User: The target is a thioredoxin domain-containing protein from Bacillaceae.

Target sequence: MEVADFAYTNQNGEEVSLSDFEGEYWLADMIFTSCPTVCPIMTPNMRELQDMAIAENLDLSFVSFSIDPENDTVEHLKGYTENIGVNDAYWDFLTGYDLEEIQAFALDSFKAPIEKTEDDFLHSTRFFLIDGEGKVVRIYDGLASDLSDIKADIQRTVK

Starting minibinder: QDEREEMIERFIEELDEILRGLSPEERKEVIEFIEELLKAYLEADDEERRLEVIAESYEVLREAGPPPRVRKAALLAEMLVDMIFPII

Structure prediction before any mutation:
């Protein structure tokens, strides 16, 4: 399982591409800012993993791909990241594509279907740990209520 | 934990409501889809294979082009299988 090539736009209007992560580990998920169901669990969990990575001085970057790019504009994502208190230095929230583009990318890179329904999106609730060669090396439960095992595995893997 | 359970219950209720509104033939299609999905998912030996099962089932569903309510029911079922049987 390898991440496909990409060049998308983060919450600061900067281009972020797969090549920016060469030689580095990164943790990825798929979200949208108006998600009322799974993202209220996933995003705090990802935030807790970032807090751990900072505390342990791990070289780990974080990427959240928006699956609702029409509504999750660069400006909207900036406000969202400020509201949830993300450490912006090593966490990119990506947009700058359309739904068809992210659907193809997620299915190819993560085996993760994305589908817009009347009221919501079908999307993966997993966290994907990617190595410096763009290979998915770990898959975690983004809805986990206890992150102890995930934290320990990240520390063993990234160090 | 309570949040995960509440979300699962909400999705089960939504799926049940859709199923009750389907024709007998449409309901049978969704139930068969769920049975095949669950069997393949639980037989998978690792998390990458579980994701492949989800993606393969989605591709079959997408290519078949079912009516919107049948498609929504099938998609809810995929989310539920993934949420109920957490990865390790």
């Amino acid at each position: 399982m390898e991440v496909a090539d990409f060049a998308y736009t983060n919450q600061n209007g900067e281009e972020v591409s797969l090549s920016d992560f060469e030689g580095e580990y990164w943790l990825a998920d798929m979200i949208f800012t108006s998600c009322p169901t799974v993202c209220p669990i996933m995003t705090p969990n990802m935030r807790e993993l970032q807090d751990m990575a900072i505390a342990e001085n791990l070289d780990l970057s974080f990427v959240s791909f928006s699956i609702d790019p029409e509504n999750d504009t660069v400006e909207h994502l900036k406000g969202y990241t400020e509201n949830i208190g993300v450490n912006d230095a090593y966490w990119d929230f990506l947009t700058g594509y359309d739904l068809e583009e992210i659907q193809a990318f997620a299915l190819d890179s993560f085996k993760a279907p994305i589908e817009k329904t009347e009221d919501d999106f079908l999307h993966s609730t997993r966290f994907f740990l990617i190595d410096g060669e763009g290979k998915v090396v770990r898959i975690y439960d983004g809805l986990a209520s206890d992150l102890s095992d995930i934290k320990a595995d990240i520390q063993r893997t990234v160090k | 934990q309570d949040e995960r359970e509440e979300m699962i219950e909400r999705f089960i209720e939504e799926l049940d409501e859709i199923l009750r509104g389907l024709s007998p033939e449409e309901r049978k299609e969704v139930i068969e889809f769920i049975e095949e999905l669950l069997k393949a998912y639980l037989e998978a030996d690792d998390e990458e294979r579980r994701l492949e099962v989800i993606a393969e089932s989605y591709e079959v569903l997408r290519e078949a082009g079912p009516p919107p309510r049948v498609r929504k029911a099938a998609l809810l079922a995929e989310m539920l299988v993934d949420m109920i049987f957490p990865i390790i």

Reply: All structures and binding outcomes here are computed, with no experiment behind them.

User: Should R4M go into the binder in the first round?

Reply: No, it is predicted to undermine binding. The binder's R4, in helix 1, forms a salt bridge with target D141 and a hydrogen bond to the backbone of target L143. Methionine still rests against L143 but can make neither polar link, which probably explains the decline. Binder K72 also loses its salt bridge to target D119.

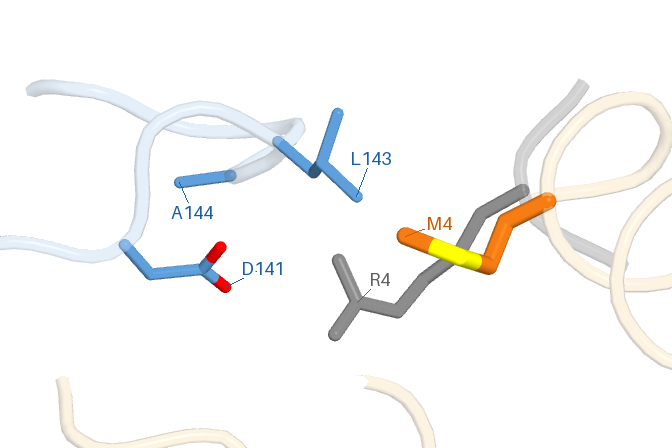
R4M near target D141, L143 and A144, with the old side chain gray, the new one orange and target residues blue. Each close-up shows one of several predicted models, with close polar atoms joined by dashes; the discussion ignores those that don't recur across predictions.

User: Could M79A cost the binder some of its grip?

Reply: No, the predicted grip stays about as before. The binder's M79, in helix 4, lies against target L122, which alanine only grazes. That hydrophobic contact apparently contributes little. With no gain, the parent sequence keeps methionine.

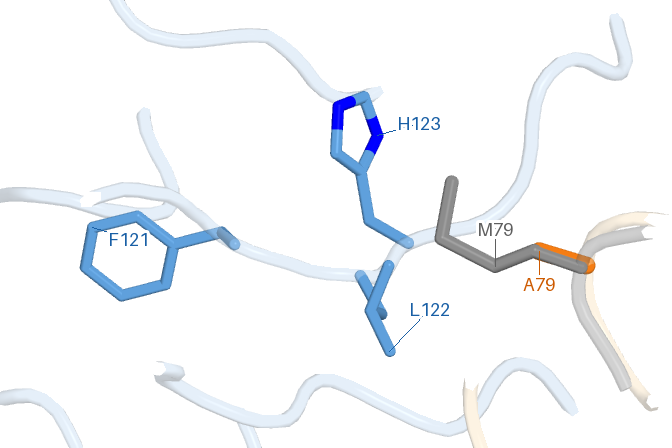
M79A beside target F121, L122 and H123.

User: Could R71N give the binder a tighter hold?

Reply: No, the predicted hold is far looser. In the parent sequence, R71 of helix 4 makes a salt bridge with target E115. Asparagine is shorter and neutral, so losing that pair is a plausible cause. The variant has no reliably predicted placement on the target, however, so its contacts are unknown.

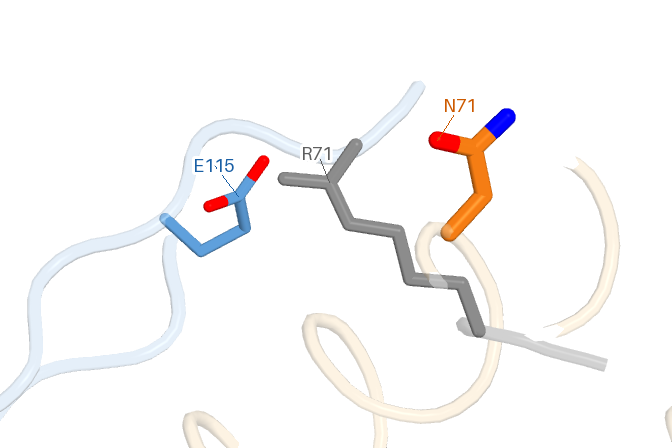
R71N near target E115, with the variant superimposed on the earlier design's pose.

User: Does I87P compromise binding relative to the parent sequence?

Reply: No, it is a predicted improvement and is carried forward. In the binder's C-terminal loop, I87 touches target R126 and D141, and proline adds target Y140. Binder D82 also gains a hydrogen bond to target T125 and, through its backbone, another to R126, while binder L51 loses touch with R126. Proline restricts the backbone, which may settle the tail against these target strands.

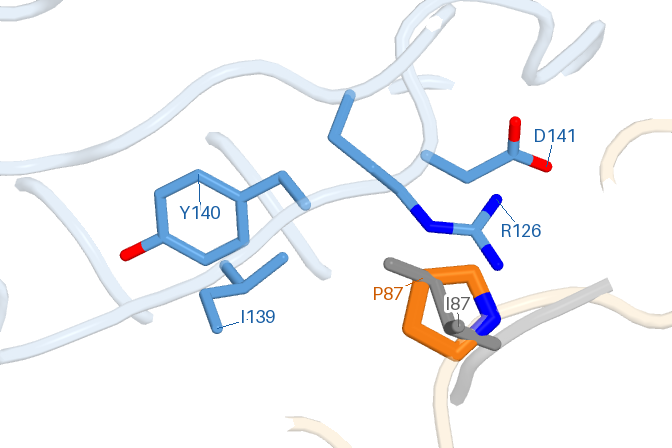
I87P against target R126, I139, Y140 and D141.

User: Should L51Y join it?

Reply: No, it seems to undermine modelled binding. The binder's L51, in helix 3, sits on target F128 and I139. Tyrosine leaves F128, keeps I139, reaches target M1, K111 and R126, and hydrogen-bonds to target S124. But binder R4 and Y41 lose their hydrogen bonds to the target, and binder E3 leaves target I41. The larger ring may make its new contacts by displacing others.

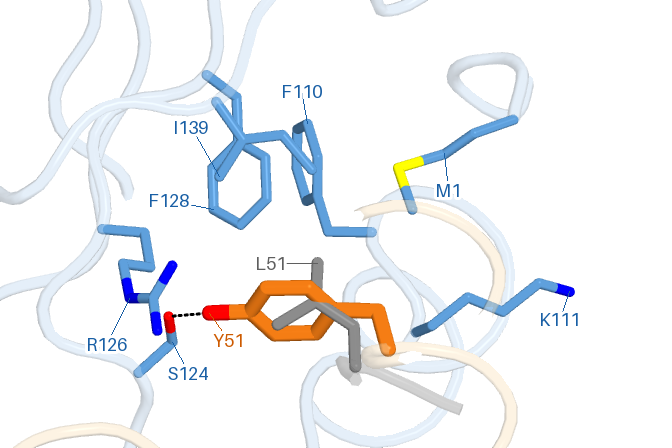
L51Y among target M1, F110, K111, S124, R126, F128 and I139.

User: Could E59L loosen the binder's grip?

Reply: No, the predicted grip tightens, and E59L enters the parent sequence. The binder's E59, in helix 3, has no consistent target partner, and leucine only brushes target L107. A nonpolar side chain may suit that neighbor better than a charged one. Still, the contacts do not really explain the gain, especially as binder R4 loses its hydrogen bond to target L143.

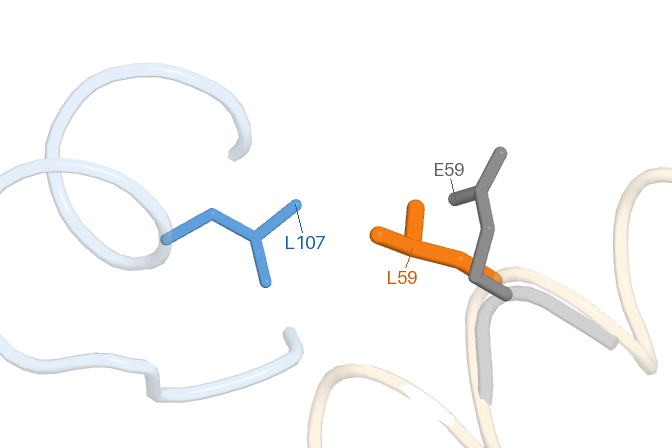
E59L near target L107.

User: Could E78D tighten the hold?

Reply: No, the computed hold is looser. The binder's E78, in helix 4, just reaches target L122, while the shorter aspartate has no lasting contact. At target K111, binder E48 gains a contact and binder L51 loses one. These small shifts leave the cause unclear, though aspartate is generally less favorable within a helix.

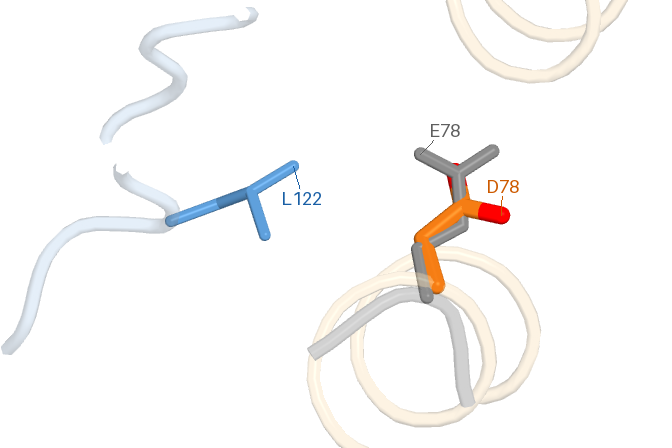
E78D near target L122.

User: Does E48S compromise binding?

Reply: Yes, the prediction is for weaker binding. The binder's E48, in helix 3, rests on target M1, whereas serine only skims M1 and target I139. Binder L51 also leaves target K111, and binder D82 loses its backbone hydrogen bond to target R126. Glutamate's reach, and perhaps its charge, seems useful here.

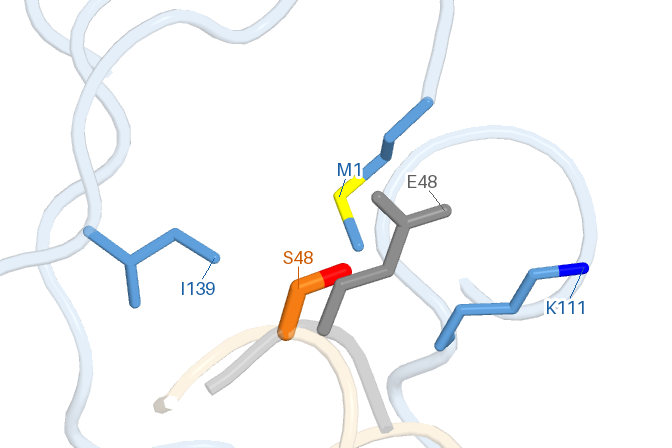
E48S near target M1, K111 and I139.

User: Should A55Y go into the binder?

Reply: No, it is expected to undermine binding. The binder's A55, in helix 3, lies against target K111. Tyrosine keeps that contact and adds target L107, but binder L51 loses K111. A small side chain probably lets this helix sit closer to the target.

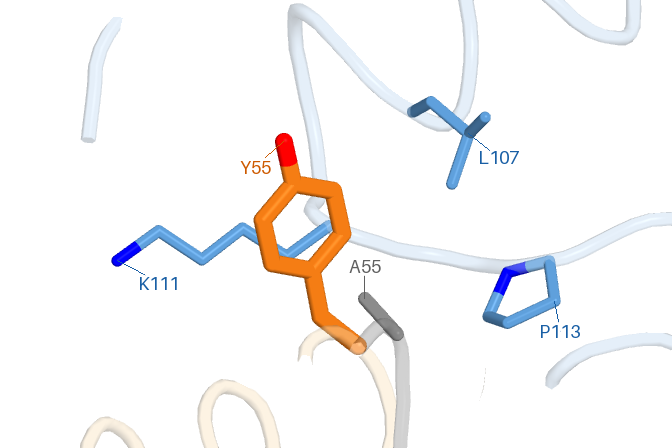
A55Y beside target L107, K111 and P113.

User: Could Y58E cost some grip?

Reply: Yes, the modelled grip loosens. The binder's Y58, in helix 3, covers target L107, P113 and E115, and hydrogen-bonds to E115. Glutamate gives up L107 and the hydrogen bond, and puts a negative charge beside E115. Repulsion and lost packing likely outweigh the hydrogen bonds that binder R4 and D82 gain to the target's backbone.

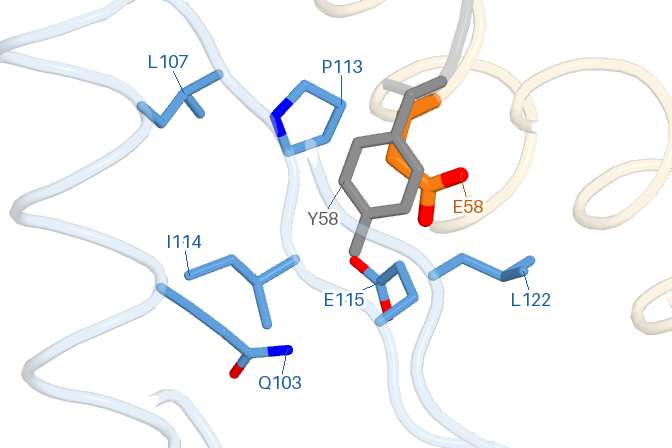
Y58E among target Q103, L107, P113, I114, E115 and L122.

User: Could E52D give a tighter hold?

Reply: Yes, a tighter hold is predicted, so the parent sequence takes E52D. The binder's E52, in helix 3, touches target K111 without pairing with its charge. Aspartate forms that salt bridge, and binder E48 now makes one to K111 too. Binder D82 gains a hydrogen bond to the backbone of target T125, although binder L51 leaves target F128 and I139. The shorter acid appears to position its charge better for the lysine.

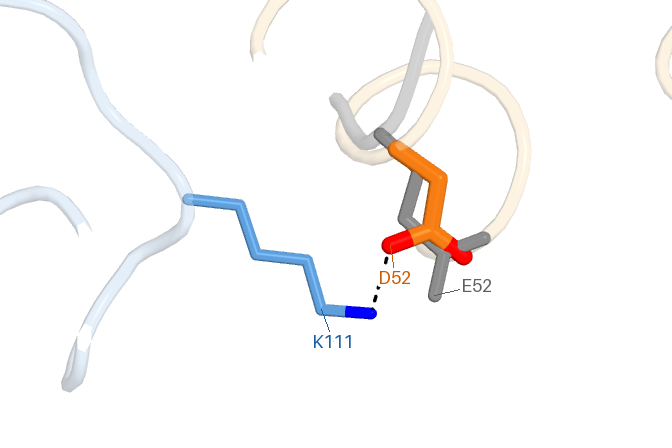
E52D beside target K111.

User: Do F11H and M79Q together compromise binding?

Reply: No, they are a predicted improvement, and both are kept. In the binder's helix 1, histidine touches target T37 just as phenylalanine does. In helix 4, glutamine gives up methionine's contact with target V38, keeps target L122 and adds a hydrogen bond to the backbone of target H123. Binder D82 gains contact with target S124 but loses its salt bridge to target R126. The new hydrogen bond may help, but neither replacement is tested alone, so neither can take the credit.

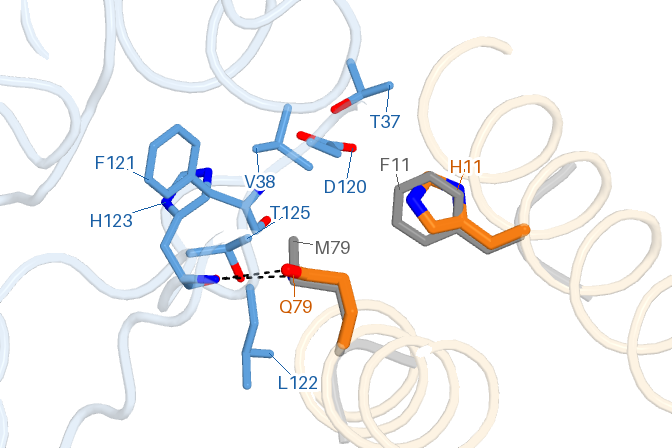
F11H and M79Q with target T37, V38, D120, F121, L122, H123 and T125.

User: Should R10V be included?

Reply: It is optional, since predicted binding is essentially unaffected. Neither arginine nor valine at this spot in the binder's helix 1 makes steady contact with the target, which probably explains the tolerance. The parent sequence retains R10.

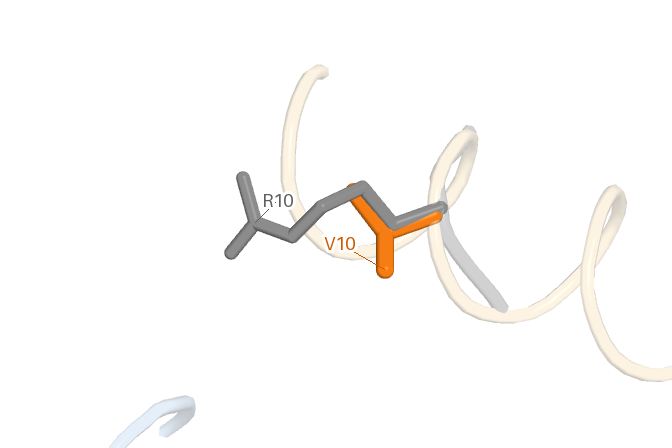
R10V, with no target residue close enough to draw.

User: Could E47L cost the binder some grip?

Reply: Yes, the predicted grip loosens greatly. The binder's E47, in helix 3, forms a salt bridge with target R126 and leans on target I139. Leucine keeps only I139. Binder D82 regains its bridge to R126, but binder R4 loses its hydrogen bond to target L143, and binder E78 leaves target L122. Replacing an acid with a hydrophobic group near the arginine may be the problem, beyond any single lost contact.

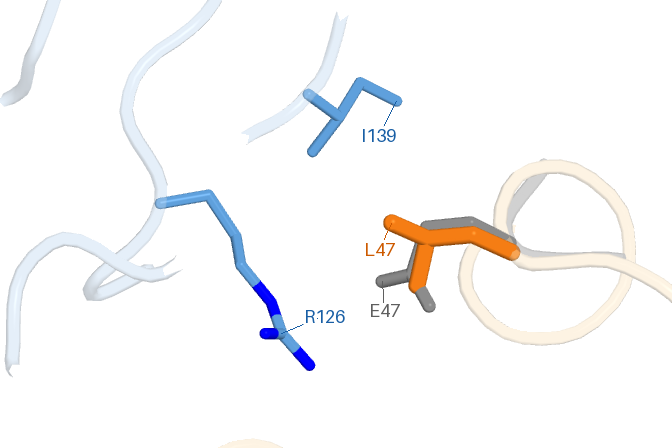
E47L near target R126 and I139.

User: Could I54D with L75I give a tighter hold?

Reply: No, the computed hold is much looser. In the binder's helix 3, aspartate touches target P113 as isoleucine does, but sets a charge against a nonpolar ring. In helix 4, I75 keeps leucine's contact with target E115 and adds target L122. Elsewhere, binder M7 leaves target I41 and binder R71 stops packing against E115. Burying an acid is a plausible penalty, but the two replacements' effects cannot be separated.

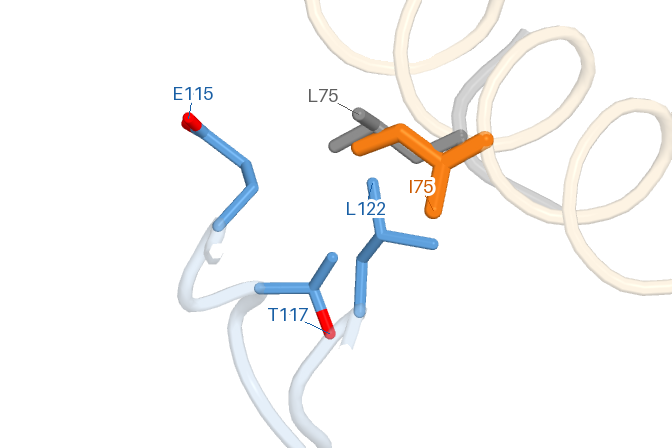
L75I near target E115, T117 and L122.

User: Does E47D compromise binding?

Reply: No, it roughly matches the parent sequence in the prediction, and E47 stays. Aspartate loses the salt bridge to target R126 and scarcely reaches target I139. The bridge itself therefore looks dispensable. Taken with E47L, this suggests that the binder needs an acidic, or at least polar, side chain here.

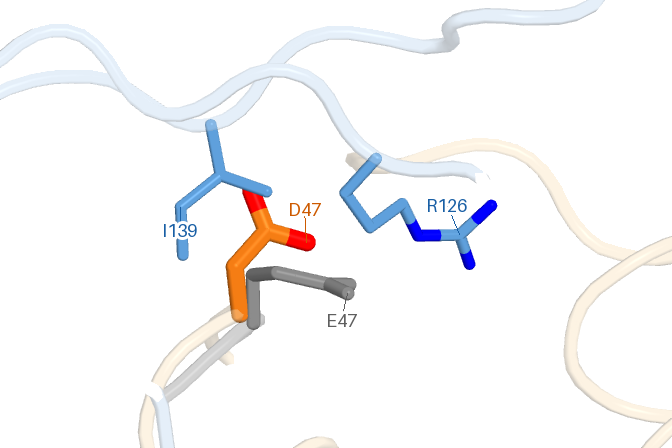
E47D near target R126 and I139.

User: Should Y41F go in?

Reply: It is optional, as modelled binding seems unaffected. The binder's Y41, in helix 2, hydrogen-bonds to target R126. Phenylalanine lacks the hydroxyl and has no stable target contact. That bond seems to add little, perhaps because R126 has other binder partners. The parent sequence keeps tyrosine.

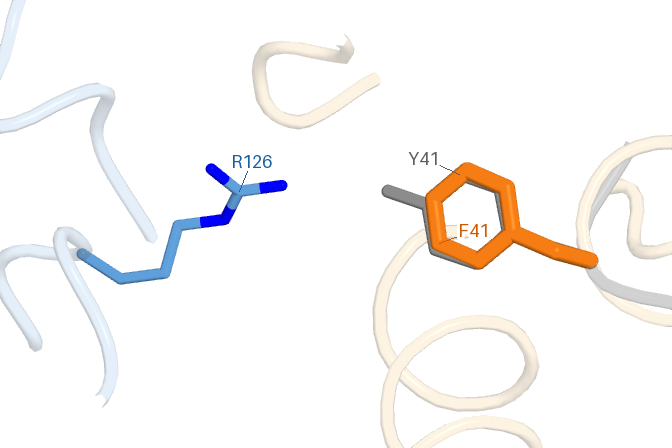
Y41F near target R126.

User: Could M7A with V81I cost some grip?

Reply: No, the expected grip stays about the same, and neither is adopted. The binder's M7, in helix 1, spreads over target T37, V38 and I41, while alanine only brushes T37. Position 81, in the binder's helix 4, has no regular target contact with either side chain. Binder R4 also loses its hydrogen bond to target L143. The methionine's packing may be dispensable, though V81I could mask a loss.

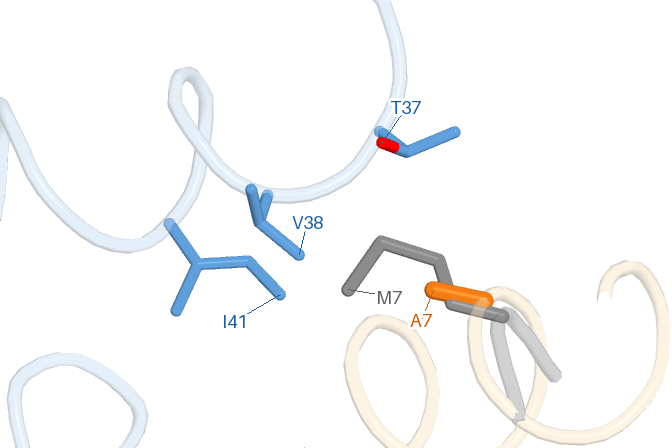
M7A near target T37, V38 and I41.

User: Which design comes out best overall?

Reply: The one from round 12, carrying F11H, E52D, E59L, M79Q and I87P. It is predicted to bind far better than the starting design, with a confidently modelled interface.

Final sequence: QDEREEMIERHIEELDEILRGLSPEERKEVIEFIEELLKAYLEADDEERRLDVIAESYLVLREAGPPPRVRKAALLAEQLVDMIFPPI

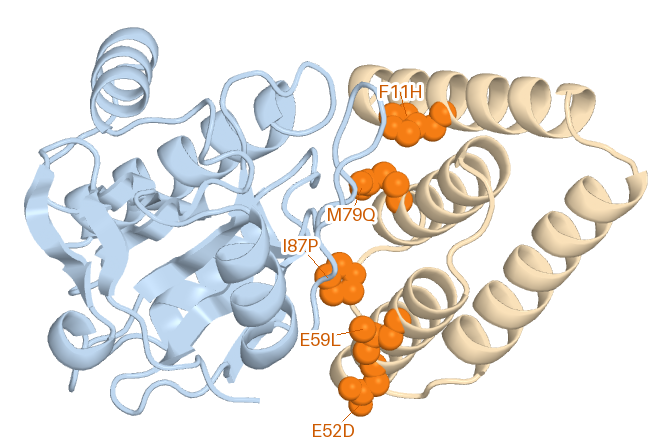
The final complex, with the target pale blue, the binder pale orange and side chains that differ from the start as orange spheres.

User: What does this target want from a binder?

Reply: The predictions favor complementary charges at several sites. On the binder, that means R4 facing target D141, R71 facing target E115, D52 and E48 around target K111, and an acid at position 47 near target R126.

Between these, they favor the binder's aromatic Y58 over target L107, P113 and E115, with leucine at 51 and alanine at 55. They also favor leucine at binder position 59 and glutamate at 78, for less clear reasons. Proline at 87 suits the target strands around R126 and Y140, with binder D82 hydrogen-bonding nearby. Binder H11 and Q79 are supported only as a pair.

The predictions argue against removing the binder's charges at 4, 47, 48 or 71, putting tyrosine at 51 or 55, placing an acid at 58, or combining I54D with L75I. Extra contacts do not reliably help: a side chain has to fit without disturbing those around it.